Target, a DUF3764 domain-containing protein from Synechococcales: MLLTEVVTLSISNNWDEWVQIFDSKETSELHDRYAMQVLFRGVSPKDPKQVVVIIQAPEGATEQFLRDNREYVESNGAVMDSVNTSIWIG

Starting binder, a nanobody (VHH): QVQLVESGGGMVQPGGSLRLSCAASGFDLSISYNSWVRRAPGKGPEWVSTISPDGDRTNYADSVKGRFTISRDNAKNTLYLQMNSLKPEDTALYYCAAFFRRDLVSHWGQGTQVTVSS

Folding the sequences together gives this model.
Amino acid sequence: MLLTEVVTLSISNNWDEWVQIFDSKETSELHDRYAMQVLFRGVSPKDPKQVVVIIQAPEGATEQFLRDNREYVESNGAVMDSVNTSIWIG
Amino acid sequence: QVQLVESGGGMVQPGGSLRLSCAASGFDLSISYNSWVRRAPGKGPEWVSTISPDGDRTNYADSVKGRFTISRDNAKNTLYLQMNSLKPEDTALYYCAAFFRRDLVSHWGQGTQVTVSS
């Protein structure tokens, strides 16, 4: 029983740099520690600094991941005050 | 055939302790990330804790950090949640779950009820 979260954010680097780290084994293992499963990641064709991530996770897991790993995600270019999350159930 | 069965729930006064168990059959818990998730009355499922396949990494929600401890006994294929200093806000149905990296398939138990009240 998982929530689906649609997360949009701005990045300070570029898509190629951001997605390389986002897809890395290190990042995937961090997501696993919080029961987070990435369904999709993408970049806006109209704004190359805008990315979207779609995640399935229990409530609170993504928030705790971001609190515990803030420096890591910021070092990968995430502009944290740009993060917008909408929550969906199927 | 995969099965997860939780047990150890019950009624306890604030400040008390309980130890939850989750017995797995049909697969080894140690090949997956194992989590506890709870659902309070009228609320959605809230993540509590996760233990890694090798057992070296554990992570907790801030609301339980320092009070709850996740562990696993691989010989018994059983996941545990030691819950200390229980509060009324910990009242919930507690589920164990197994998540496989890159799989969208998860296995869940039926849950065990924990009630904290005077």
């Amino acid at each position: 029983m998982l929530l689906t979260e649609v997360v949009t954010l701005s990045i300070s680097n570029n898509w190629d740099e951001w997605v390389q780290i986002f897809d890395s084994k290190e990042t995937s293992e961090l997501h696993d520690r919080y029961a987070m499963q990435v369904l999709f990641r993408g970049v806006s064709p109209k704004d190359p600094k805008q990315v979207v991530v779609i995640i399935q996770a229990p409530e609170g897991a993504t928030e705790q991941f971001l609190r515990d790993n803030r420096e890591y995600v910021e070092s990968n270019g995430a502009v944290m005050d740009s993060v917008n999350t909408s929550i969906w159930i199927g | 055939q995969v099965q997860l069965v939780e047990s150890g729930g019950g009624m306890v006064q604030p400040g008390g302790s309980l130890r939850l168990s989750c017995a797995a059959s049909g697969f080894d818990l140690s090949i997956s990330y194992n989590s506890w998730v709870r659902r309070a009355p009228g609320k959605g499922p809230e993540w509590v804790s996760t233990i890694s396949p090798d057992g070296d990494r554990t992570n907790y929600a801030d609301s339980v950090k320092g009070r709850f401890t996740i562990s696993r006994d691989n010989a018994k294929n059983t996941l545990y949640l030691q819950m200390n200093s229980l509060k009324p806000e910990d009242t919930a149905l507690y589920y164990c779950a197994a998540f496989f990296r890159r799989d969208l398939v998860s296995h869940w138990g039926q849950g065990t009820q924990v009630t904290v009240s005077s």

The site comprised a helical stretch of the target (Asp32, Arg33, Tyr34) leading through Ala35 into a strand (Gln37 to Leu39), along with the N-terminal Met1 and Leu2, a loop at Pro58 and Glu59, and helical residues from Ala61 to Asp68. Numbering is sequential along each chain and follows no antibody scheme. All structures and binding effects were computed with a model, not measured.

The nanobody used its framework as well as its CDRs. Framework residues Val37, Pro45, Trp47 and Trp108 covered the target's N-terminus and the region around Pro58, while Asp62 and Lys65 formed salt bridges with target Arg67 and Asp68, respectively. CDR1 and CDR2 gathered around target Arg33, and CDR3 reached target Leu2, Asp32, Ala35 and the strand. Each design was compared with the baseline, meaning the best design up to that point, initially the starting nanobody.

Phe100→Asn in CDR3 ranked far worse than the baseline. The phenylalanine had only grazed target Gln37, yet with asparagine the nanobody could no longer be placed confidently on the target. So marginal a contact does not explain the loss. The ring may have supported the shape of CDR3, whose neighboring Phe99 and Arg101 both engaged the target.

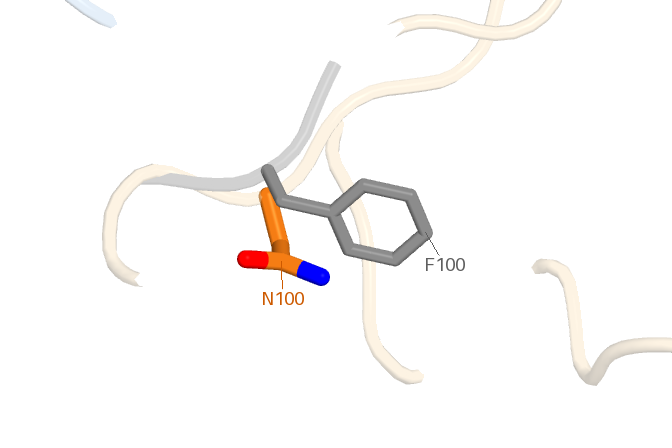
Phe100→Asn laid onto the baseline pose, with the old side chain gray and the new one orange; target residues, blue in close-ups, are too distant to appear here. Throughout, dashed lines are the polar contacts of just the one model drawn; the text counts only contacts that most of the models share.

With Ser106→Phe, also in CDR3, predicted binding was much weaker. The serine had no consistent contact with the target, and the variant gave no reliable binding pose, so contacts offer no explanation. Possibly a bulky ring did not fit where the loop had held a small polar group.

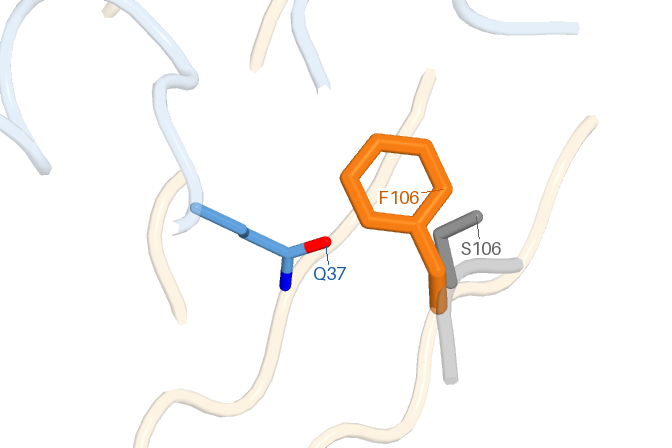
Ser106→Phe laid onto the baseline pose, with target Gln37.

Phe99→Ile in CDR3 was predicted to weaken binding greatly. Phenylalanine had rested against target Leu2 and Ala35, whereas isoleucine reached only Ala35, and binder Leu104 also lost its contact with target Leu39. Isoleucine is hydrophobic too, but it is shorter and branches near the backbone, so it probably could not cover this nonpolar patch as the flat ring did.

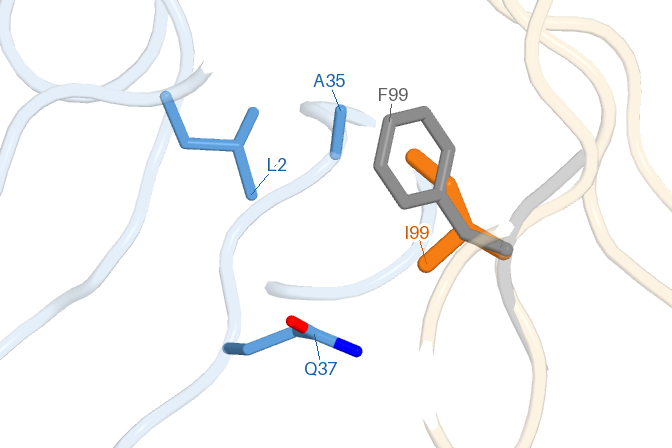
Phe99→Ile with target Leu2, Ala35 and Gln37.

In CDR1, Tyr33→Gln made the modelled interface deteriorate sharply. The tyrosine had lain against target Asp32 and Arg33, and no trustworthy complex emerged with glutamine. Charged residues also offer surface for packing, and arginine often pairs well with aromatic rings. A flexible amide presumably kept the polarity without supplying that broad face.

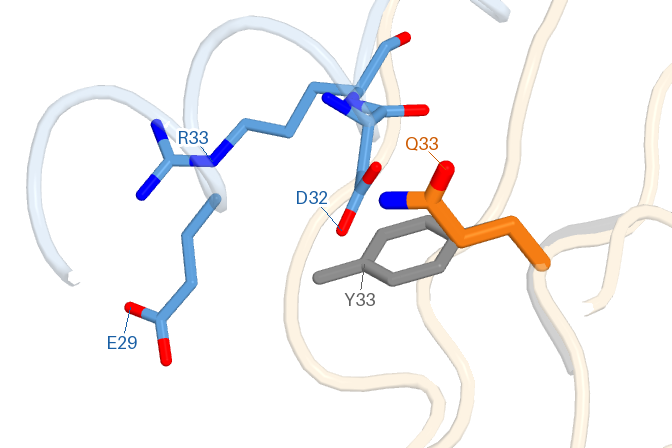
Tyr33→Gln laid onto the baseline pose, with target Glu29, Asp32 and Arg33.

The design carrying Thr50→Gln in CDR2 was expected to be a much weaker binder. Threonine had packed against target Arg33 and hydrogen-bonded to its backbone, while the variant's placement was uncertain. A backbone partner has little freedom to move, so the longer glutamine may have been unable to position its polar group at the required distance.

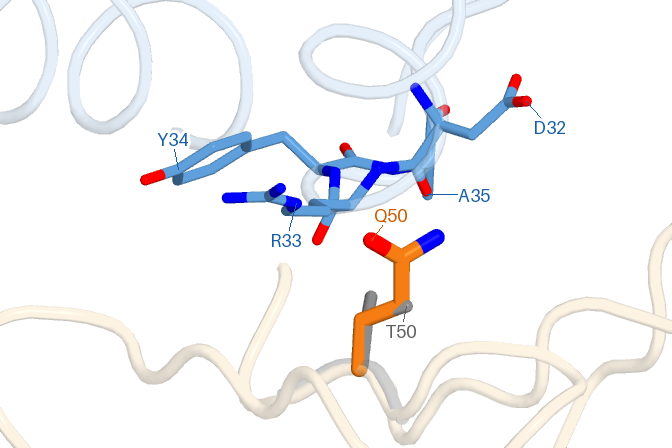
Thr50→Gln laid onto the baseline pose, with target Asp32, Arg33, Tyr34 and Ala35.

Arg101→Asn in CDR3 ranked far worse. The arginine had lain against target Asp32 and formed a salt bridge with it, and its replacement left no dependable pose. Asparagine is neutral and much shorter, which suggests that this acidic spot on the helix needed positive charge, reach or both.

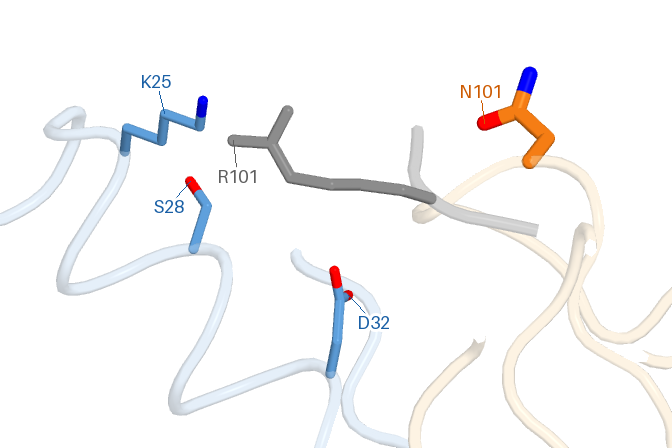
Arg101→Asn laid onto the baseline pose, with target Lys25, Ser28 and Asp32.

Back in CDR1, Tyr33→Thr gave much weaker predicted binding. The complex became too uncertain for new contacts to be assigned. Threonine retains a hydroxyl but holds it close to the backbone, and it likely could not replace the ring's packing against target Asp32 and Arg33.

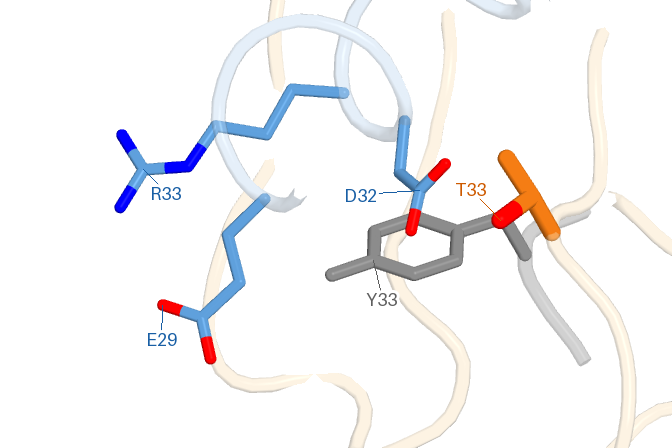
Tyr33→Thr with target Glu29, Asp32 and Arg33.

Leu104→Tyr in CDR3 left predicted binding about the same. Leucine had packed against target Leu39, whereas tyrosine hydrogen-bonded to the backbone of target Val38, and binder Arg101 gained a contact with target Ser28. The new interactions appear to have roughly offset the lost hydrophobic one, and the substitution was not kept.

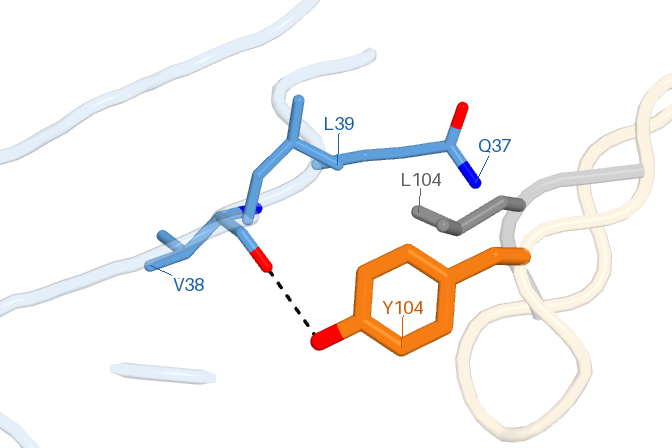
Leu104→Tyr with target Gln37, Val38 and Leu39.

After Arg57→Trp in CDR2, the modelled interface deteriorated severely. The binder's arginine had packed against target Arg33, bringing like charges close together. Tryptophan removed that repulsion but yielded no convincing pose. Its large, rigid ring may have been too hard to accommodate there, outweighing any benefit of neutrality.

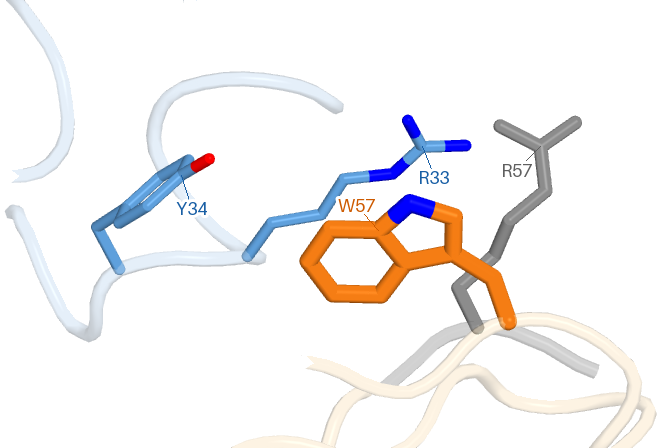
Arg57→Trp with target Arg33 and Tyr34.

Asp103→Asn in CDR3 ranked about level with the baseline and was not carried forward. The aspartate had used its backbone to hydrogen-bond with target Gln37, while asparagine made no persistent target contact. Neither that bond nor the negative charge seems to have contributed much.

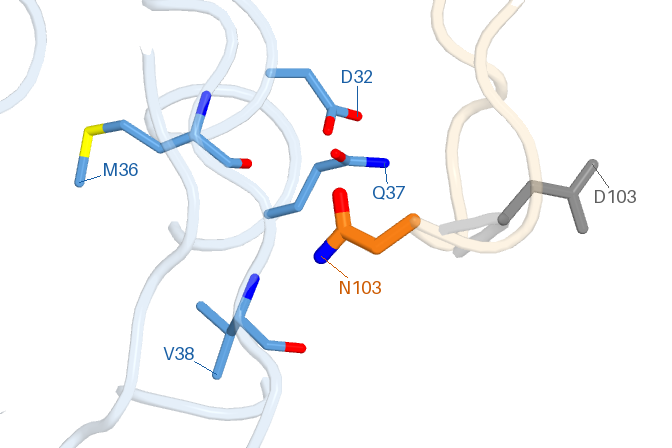
Asp103→Asn with target Asp32, Met36, Gln37 and Val38.

Tyr33→Arg in CDR1 was predicted to weaken binding substantially. Arginine could in principle pair with target Asp32, but it would also bring positive charge near target Arg33, and no well-defined complex was obtained. Since glutamine and threonine had fared similarly, the simplest inference was that all three lacked the tyrosine's aromatic packing against the helix.

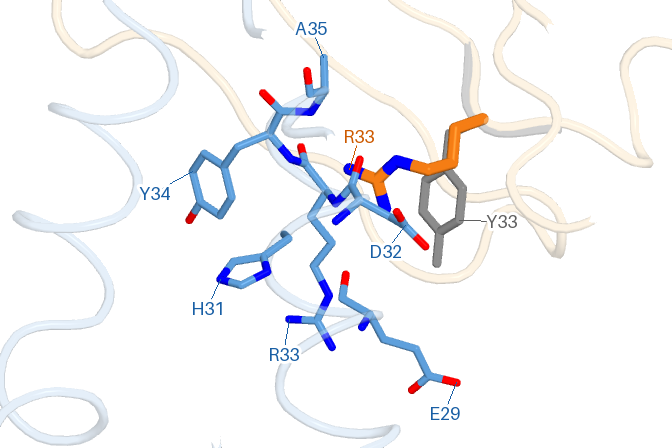
Tyr33→Arg laid onto the baseline pose, with target Glu29, His31, Asp32, Arg33, Tyr34 and Ala35.

With Phe99→Leu in CDR3, the nanobody was expected to be a far weaker binder. The ring that had bridged target Leu2 and Ala35 was gone, and the variant had no reliable orientation. Leucine branches farther from the backbone than isoleucine, so their shared result pointed to the missing size and flatness of phenylalanine.

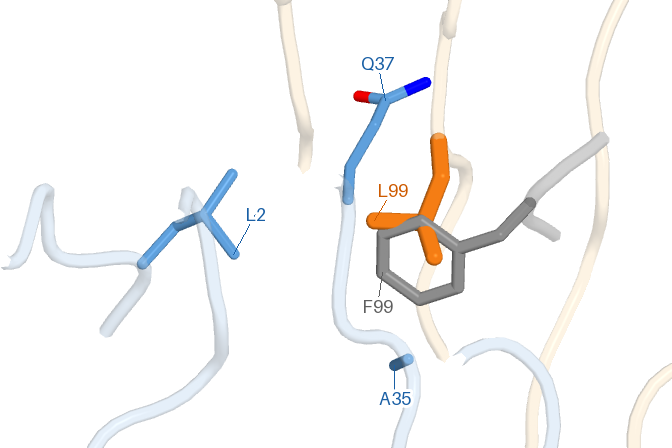
Phe99→Leu with target Leu2, Ala35 and Gln37.

Asn59→Tyr in CDR2 ranked much worse. Asparagine had nestled against target Arg33 and Tyr34 and hydrogen-bonded to the latter. With tyrosine, the binding geometry could not be established. The compact amide probably satisfied packing and hydrogen bonding together, in a space poorly suited to a long aromatic side chain.

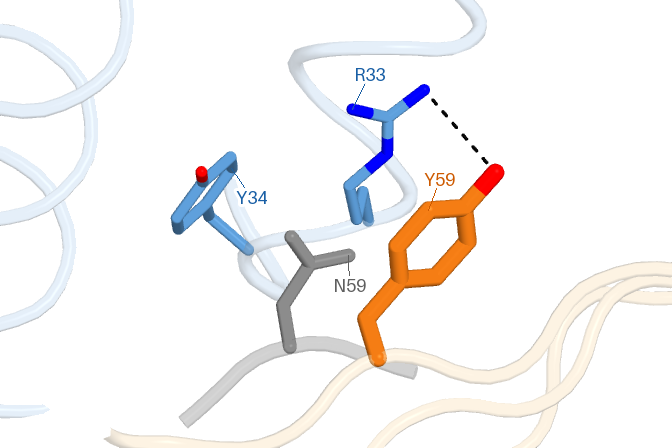
Asn59→Tyr with target Arg33 and Tyr34.

Leu104→Pro in CDR3 made little difference to predicted binding, so the starting nanobody remained the baseline. Proline gave up the packing against target Leu39 and formed no lasting contact of its own. Tolerance of both tyrosine and the backbone-constraining proline suggested that the leucine's contact was dispensable.

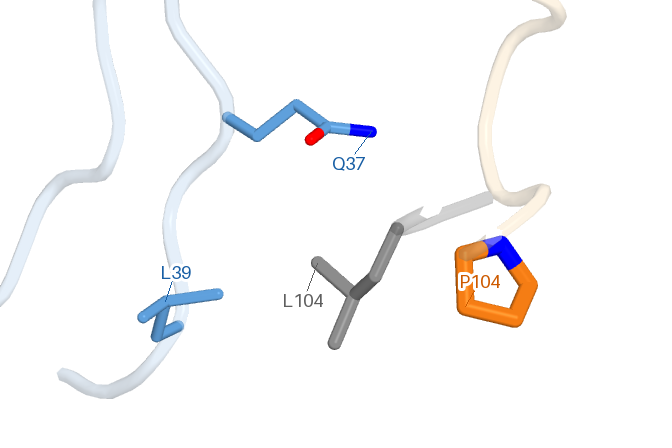
Leu104→Pro with target Gln37 and Leu39.

Arg57→Gln in CDR2 was predicted to strengthen binding greatly, and this design became the baseline. Glutamine still packed against target Arg33, but without placing a positive charge beside it. Binder Leu104 lost its contact with target Leu39, again suggesting that it mattered little. Tryptophan had also removed the charge, so the likely advantage of glutamine was that it relieved repulsion while remaining slim, flexible and polar.

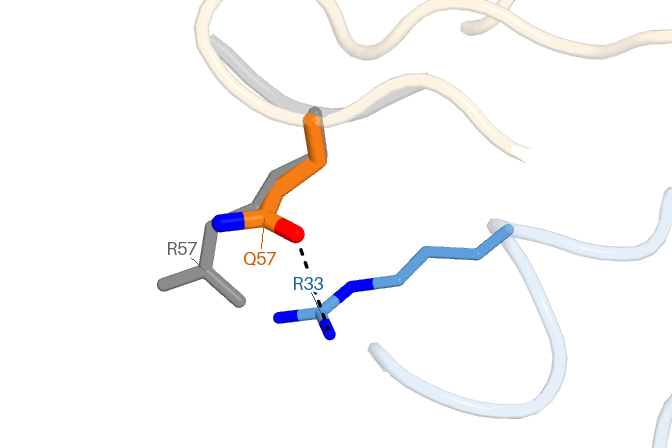
Arg57→Gln with target Arg33.

Added to the Gln57 baseline, Phe99→Thr in CDR3 ranked worse and was dropped. Phenylalanine had packed against target Ala35 in this baseline, whereas threonine made no consistent contact. Binder Arg101 also lost its packing and salt bridge with target Asp32. The ring may therefore have helped position the neighboring part of CDR3, besides covering nonpolar surface.

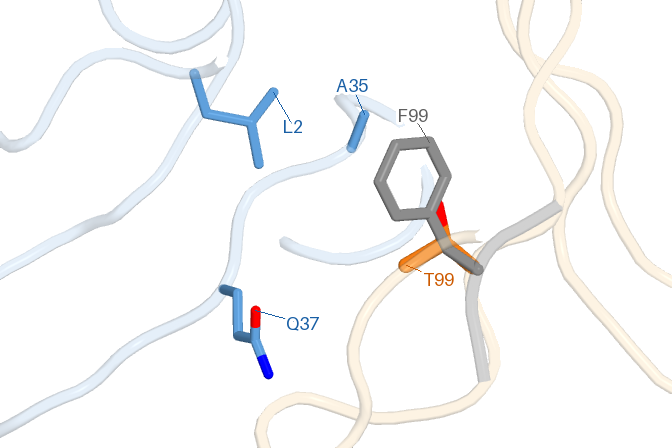
Phe99→Thr with target Leu2, Ala35 and Gln37.

With Val105→Thr in CDR3, the modelled interface improved over the Gln57 baseline, and the substitution was kept. Valine had only brushed target Gln37, whereas threonine hydrogen-bonded to it through the binder's backbone. Threonine is close to valine in shape, with a hydroxyl replacing a methyl. Because the bond did not use that hydroxyl, the effect was probably indirect, perhaps a small adjustment of the loop against the strand.

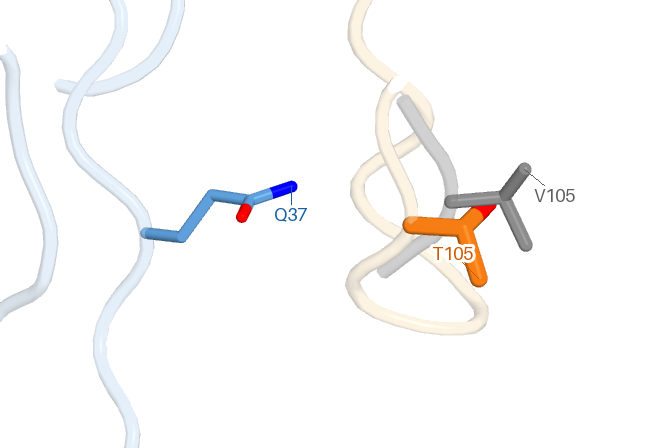
Val105→Thr with target Gln37.

The best design overall carried Arg57→Gln + Val105→Thr. It ranked far better than the starting nanobody, and its interface was predicted with confidence.

Final sequence: QVQLVESGGGMVQPGGSLRLSCAASGFDLSISYNSWVRRAPGKGPEWVSTISPDGDQTNYADSVKGRFTISRDNAKNTLYLQMNSLKPEDTALYYCAAFFRRDLTSHWGQGTQVTVSS

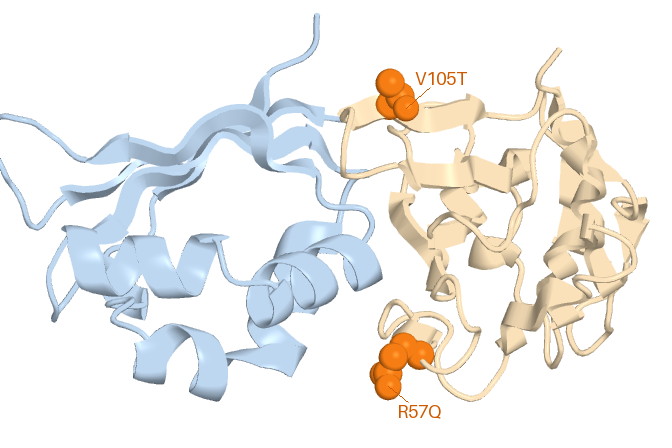
The whole final complex, with the target pale blue, the binder pale orange and the side chains from Arg57→Gln + Val105→Thr as orange spheres.

Taken together, the predictions favored a close fit around target Asp32, Arg33 and Tyr34. On the binder, that meant an aromatic tyrosine at 33, compact hydrogen-bonding residues at 50 and 59 (threonine and asparagine), and a long, positive arginine at 101 facing target Asp32. Beside target Arg33, binder position 57 did best with a neutral, flexible glutamine. The nonpolar patch at target Leu2 and Ala35 favored phenylalanine at binder position 99, and threonine was preferred to valine at 105, next to target Gln37. Binder positions 103 and 104 tolerated the substitutions tried without benefiting from them.

The framework contacts persisted in the final model, including binder Trp47 against target Tyr34, Pro58, Ala61 and Gln64, backbone hydrogen bonds from binder Pro45 and Trp47 to target Glu59, and the salt bridges of binder Asp62 and Lys65. Binder Tyr95 also joined Trp108 against target Met1. These positions were never varied, so their preferences remained untested.

The predictions argued against smaller nonaromatic residues at binder position 99, loss of the ring at 33 or the arginine at 101, larger side chains at 50 and 59, and either positive charge or a bulky ring at 57. They also favored keeping binder Phe100 and Ser106, despite how little either touched the target.